Q: The target is a CYTH domain-containing protein: MSNHFDGKYEAEIKYRLADHSAFLSQLSTMHAEPFVVNNEETDWFFDTQQTHLADGNVSMSVRTMTPSGIKLWIVKGPAASECKAINIDDHEHVRNMLLTLGYRCTMTLTKTRSVWFLGDIHITLDHINGAGWFAEFAIMTHDETKLAEYRERLREKAAEFGLTDDMIEKQSYKQLVSSMQKNNCNAE

The starting minibinder is: SLDDVIARAKTGDADALEELFREAARAAWEGEGNEEKFEEAKPLIAKLARNSPEGQALIEAMASSDF

Predicted complex (target, then binder):
């Protein structure tokens, strides 16, 4: 198992991209090692009409992935770092079970995700349907006291891609897409 | 090679799961076609993820995406 995901803490910075082709070209120039390329993910999120999960800082989703064919039932929270997932065979059946239990689909998030390694740095390129292109730089560590130092390393590395502080995106993809879909659902 | 990784996956080698992802990524990054072999690999990927603690750990790491 690769040690790129080994660590208790994560330093990370997300950037909104104006030119994803230039970003890809720079990755090739730097000989970044591909880990996942063009993994298409669709998440259906579920909650009760009373938003019981969101009120408890929990999200629950069913995810499909192409081309791998992996399907997951995912629960995140209530702690920010807490994520549990299980492989499932039939995502439609699981969705129907959740509907029977009184959950409803509250939003859908579709993204195409690619990941490279450059030394100990994870570099992620995401296309979020309805929100655009984003890059994330991250380092995992067991030492919480290094997070500030590592974030500065990440800013310096991102500068080699022409990414500056005004391009930093602090909202999660769920936050970005949720406001758009809530507006759509309310537009009756 | 992708053939070697698929053969190891068929024997239940859990480390092959990450290697299947990396081989698929390299092929896509370099512009190689291998669609038939990756269709063969899909049920192996699901089986490895379901049947090993190492596969579950990798899947959970990948599922822990920023939302």
């Amino acid at each position: 198992m690769s040690n790129h995901f080994d660590g208790k803490y994560e330093a990370e910075i997300k950037y909104r991209l104006a030119d994803h082709s230039a970003f890809l070209s720079q990755l090739s120039t730097m000989h970044a090692e591909p880990f996942v390329v063009n993994n298409e993910e669709t998440d259906w999120f579920f909650d009760t009409q009373q938003t019981h999960l969101a009120d408890g800082n929990v999200s629950m989703s069913v995810r499909t992935m192409t081309p791998s064919g992996i399907k997951l039932w995912i629960v995140k929270g209530p702690a920010a770092s807490e994520c549990k997932a299980i492989n499932i065979d039939d995502h439609e059946h699981v969705r129907n079970m959740l509907l029977t239990l009184g959950y409803r689909c509250t939003m859908t998030l579709t993204k195409t995700r690619s990941v490279w390694f450059l030394g100990d740095i994870h570099i992620t390129l995401d296309h979020i349907n309805g929100a655009g292109w984003f890059a994330e730089f991250a380092i995992m560590t067991h030492d919480e006291t290094k997070l500030a130092e590592y974030r500065e390393r990440l800013r310096e590395k991102a500068a080699e891609f022409g990414l500056t502080d005004d391009m930093i995106e602090k909202q999660s993809y769920k936050q970005l897409v949720s406001s758009m879909q809530k507006n759509n659902c309310n537009a009756e | 090679s992708l053939d070697d990784v698929i053969a190891r996956a068929k024997t239940g080698d859990a480390d092959a799961l990450e290697e299947l992802f990396r081989e698929a990524a390299r092929a896509a990054w370099e512009g190689e076609g291998n669609e038939e072999k990756f269709e063969e690999a899909k049920p192996l990927i699901a089986k490895l993820a379901r049947n090993s603690p190492e596969g579950q750990a990798l899947i959970e790491a990948m599922a822990s995406s920023d939302f």

Where do they meet?

A: Binder helices 2, 3 and 4 lie against target strands and loops, including P34 to V37 and I70 to K76. All structures and outcomes here are computed predictions, not measurements. Each round alters the best design so far, called the reference.

Q: Does A to E at position 28, with K to H at 42, weaken binding?

A: Yes, it is predicted to. In the reference, A28 touches target V37, and K42 hydrogen-bonds to the backbone of target P67. The variant cannot be placed reliably, leaving the cause unclear.

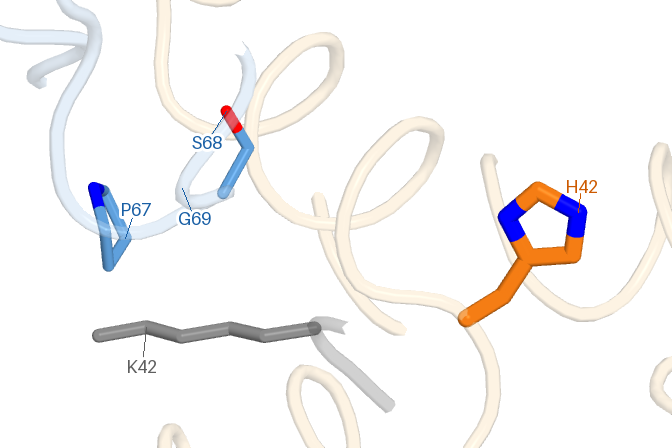
K to H at 42, overlaid on the reference pose near target P67 and S68, with the old side chain gray, the new orange and the target blue. Here and below, any dashes link polar atoms that lie close in one sampled model; a bond that most other predictions lack is treated as absent in the text.

Q: Can I make A to L at 46 and A to V at 63 without losing binding?

A: No, predicted binding drops. A46 grazes target N87 and A63 rests against target I74, but no dependable pose shows how the larger replacements sit.

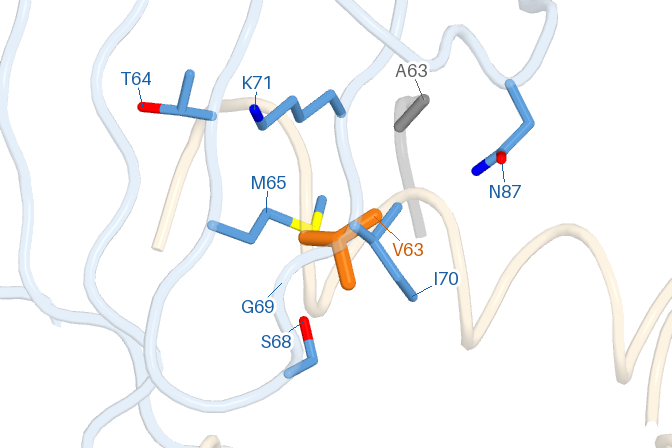
A to V at 63, overlaid on the reference pose, with target G69, I70 and N87 drawn.

Q: Is R to Q at 50, with E to R at 54, an improvement?

A: No, it is predicted to be on par, so the reference stays. Position 50 trades a salt bridge with target D89 for hydrogen bonds to target N87 and D89, perhaps an even exchange. Binder positions 54 and 58 lose touch with target M1.

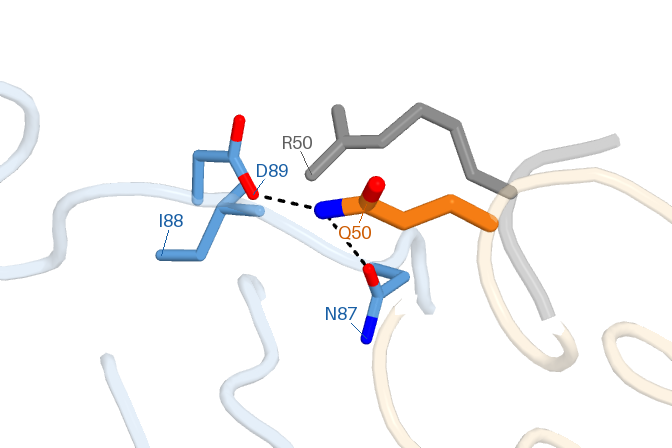
R to Q at 50, with target N87 and D89.

Q: Which binds more tightly, the reference or A to R at 46 with A to Q at 63?

A: The reference, by prediction. Long polar side chains replace alanines beside target N87 and I74, but the variant's placement is too uncertain to blame either.

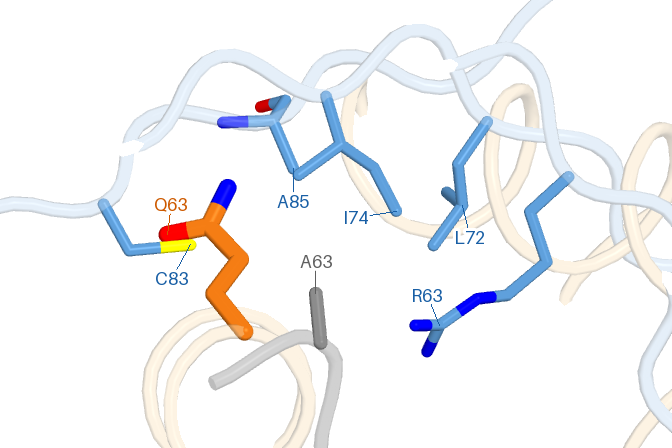
A to Q at 63, overlaid on the reference pose near target I74 and C83.

Q: Do R to Q at 50, A to V at 63 and S to H at 65 weaken binding?

A: Yes, in the model. Reference positions 63 and 65 make backbone hydrogen bonds to target K76; without a trustworthy pose, their fate is unknown.

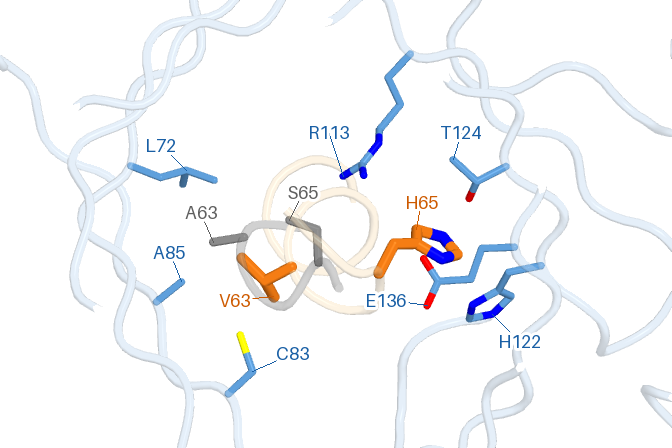
S to H at 65 and A to V at 63, with target C83, A85 and R113.

Q: Can I expect to keep binding with F to L at 38, K to H at 42 and R to Q at 50?

A: Yes, predicted binding improves, and this becomes the reference. Neither residue at 38 steadily contacts the target. H42 stays against target P67 and S68 without lysine's hydrogen bond, and Q50 gives up the salt bridge. Elsewhere, binder I59 and S65 gain contacts with target N87 and R113 while others lapse, so the gain has no clear explanation.

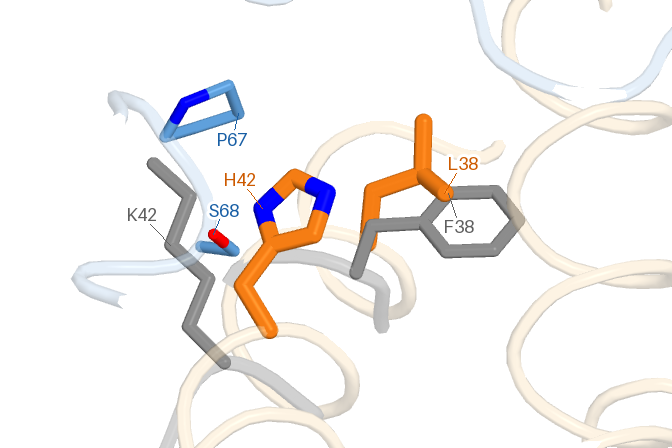
K to H at 42 and F to L at 38, with the old binder overlaid on the new pose and target P67 and S68 drawn.

Q: Is combining A to E at 28, A to L at 46 and A to V at 63 an improvement?

A: Yes, a predicted improvement, and all three carry forward. E28 still touches target V37. L46 settles against target G69 and I70, where alanine hardly reached, and V63 adds target C83 to its I74 contact. Fuller nonpolar packing may help, but each substitution appeared earlier in a losing variant, so context seems to matter.

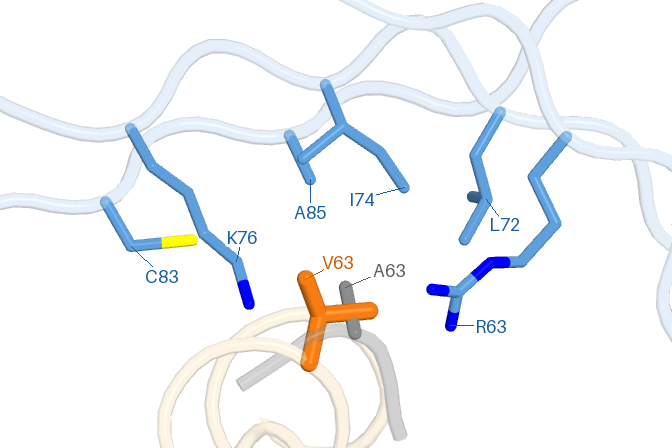
A to V at 63, with target I74, K76 and C83.

Q: Which binds more tightly, this reference or H to R at 42 with V to A at 63?

A: The reference is predicted to. R42 keeps target P67 but loses S68, and A63 no longer reaches target C83. Either loss of packing could contribute.

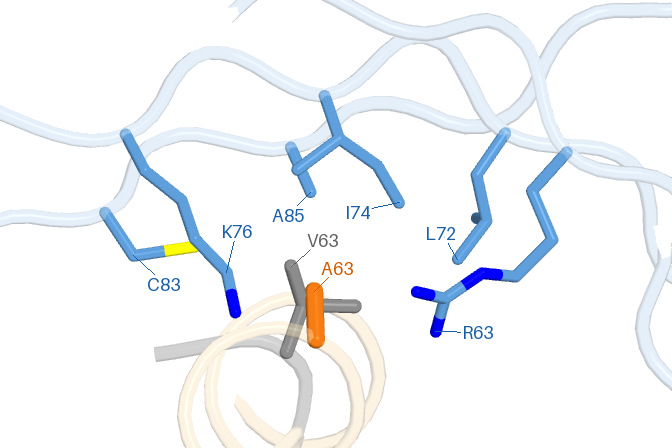
V to A at 63, with target I74 and C83.

Q: Does R to D at 22, with F to L at 67, bind less well?

A: Yes, according to the prediction. R22 forms a salt bridge with target E33, whereas aspartate puts like charges together, a plausible penalty. L67 meets target K76, where phenylalanine made only glancing contacts elsewhere. The binder also shifts, and its A25 leaves target P34 and F35.

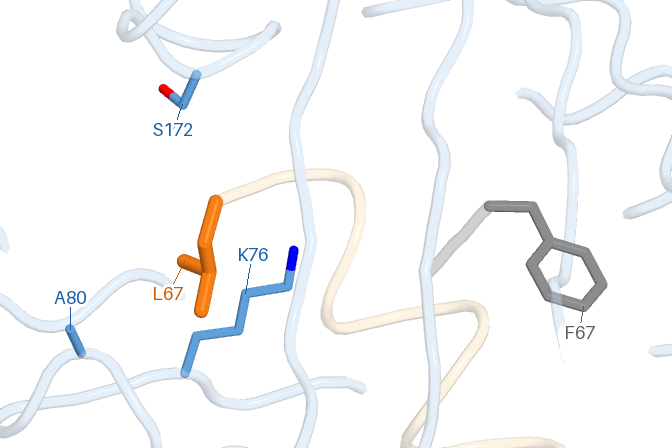
F to L at 67, with the old binder overlaid on the new pose near target K76.

Q: Can I safely make A to K at 25 and W to M at 29?

A: No, predicted binding falls sharply, with no reliable pose. A25 fits against target P34, F35 and V36, while W29 spans target L24, S28, P34 and W116. Lysine may crowd the first patch, and methionine may underfill the second.

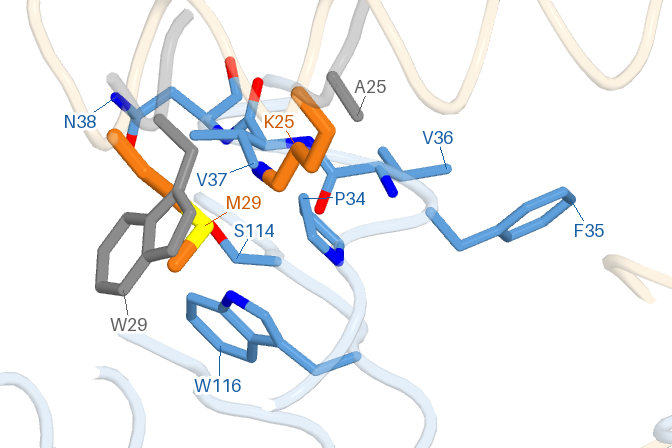
W to M at 29 and A to K at 25, overlaid on the reference pose near target P34, F35 and W116.

Q: Is A to G at 25, with L to V at 58, an improvement?

A: No, it is a large predicted step backward, and the placement is uncertain. Glycine removes the methyl facing target P34 to V36, and valine shortens a side chain touching target F5. Both also favor helices less, which might contribute.

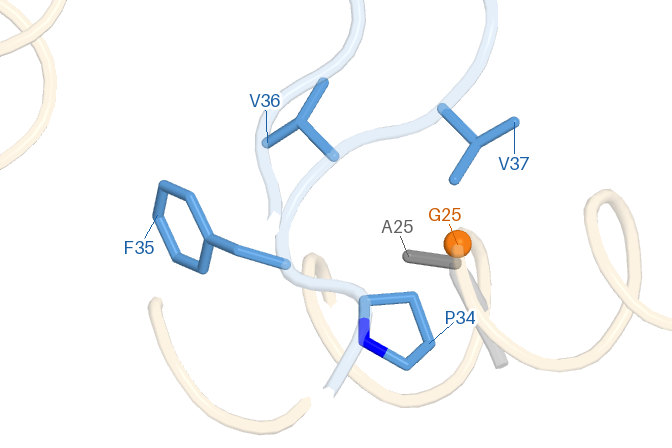
A to G at 25, with target P34 to V37.

Q: Which binds more tightly, the reference or S to K at 64 with S to H at 65?

A: The variant, by prediction, so it becomes the reference. The serines only skim the surface, whereas K64 lies against target S81 and C83, and H65 against target M140. Binder V63 also gains target A85. Longer reach may outweigh a lost hydrogen bond between Q50 and target D89.

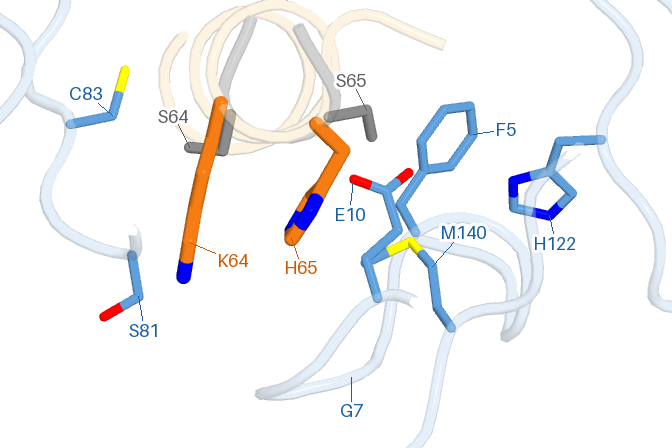
S to H at 65 and S to K at 64, with target S81, C83 and M140.

Q: Do W to H at 29, A to L at 57 and F to N at 67 weaken binding?

A: Yes, the predicted loss is large, and no credible pose emerges. Smaller, more polar residues replace W29 on its largely hydrophobic patch and F67, now against target F5 and H122. A57 only brushes target M1. Lost aromatic packing is plausible, but no substitution is isolated.

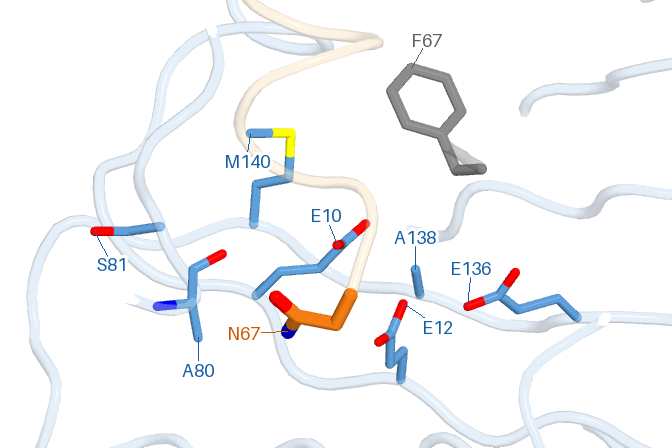
F to N at 67, overlaid on the reference pose near target E10, E136 and M140.

Q: Can I make A to S at 57 and E to H at 60 without losing binding?

A: No, binding is expected to drop. Position 57 still grazes target M1. Position 60 moves its hydrogen bond from the backbone of target A85 to that of C83, while binder H42, L58 and V63 shed contacts, suggesting a looser fit.

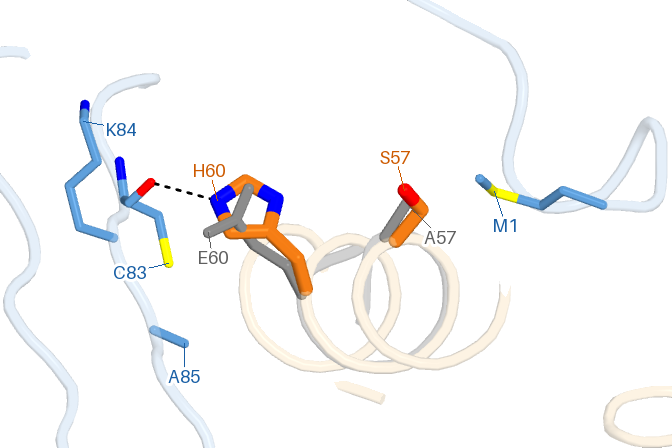
E to H at 60 and A to S at 57, with target M1, C83 and A85.

Q: Is A to V at 16, with A to S at 49, an improvement?

A: Yes, predicted binding improves, and both are kept. Position 16 has no stable target contact either way. Position 49 stays against target I70, and its hydrogen bond to target N87, formerly through the backbone, can now use a hydroxyl. Binder A61 also gains target M1. Either substitution could be responsible.

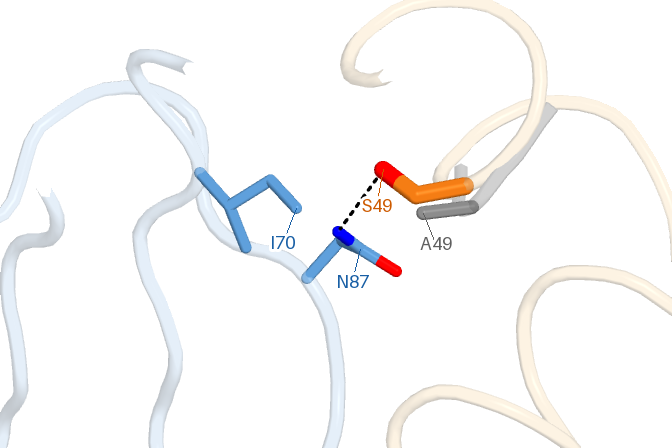
A to S at 49, with target I70 and N87.

Q: Which design comes out best overall?

A: That one, predicted to be far better than the start, with a confidently modelled interface: SLDDVIARAKTGDADVLEELFREAARAEWEGEGNEEKLEEAHPLILKLSQNSPEGQALIEAMVKHDF

It carries V16, E28, L38, H42, L46, S49, Q50, V63, K64 and H65.

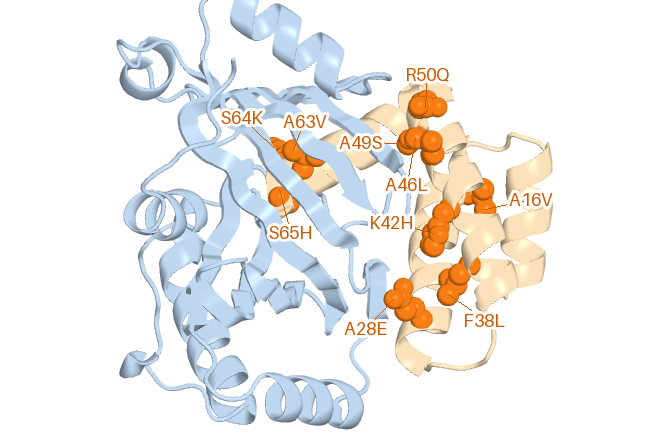
The final complex, target pale blue and binder pale orange, with side chains that differ from the start as orange spheres.

Q: What does this target want from a binder?

A: On binder helix 2, the predictions favor a positive charge at 22 facing target E33, alanine at 25 against target P34 to V36, and tryptophan at 29 beside target W116. On helix 3, they favor leucine at 46 against target I70, with neutral polar residues at 49 and 50 near target N87. On helix 4, they favor nonpolar L58, I59 and V63 against target F5, L72 and I74 respectively, E60 bonding to the target backbone, and side chains longer than serine at 64 and 65.

They argue against an acid at 22, glycine or lysine at 25, and smaller residues at 29. All these preferences come from combined substitutions, and one that loses in one setting can belong to a winner in another.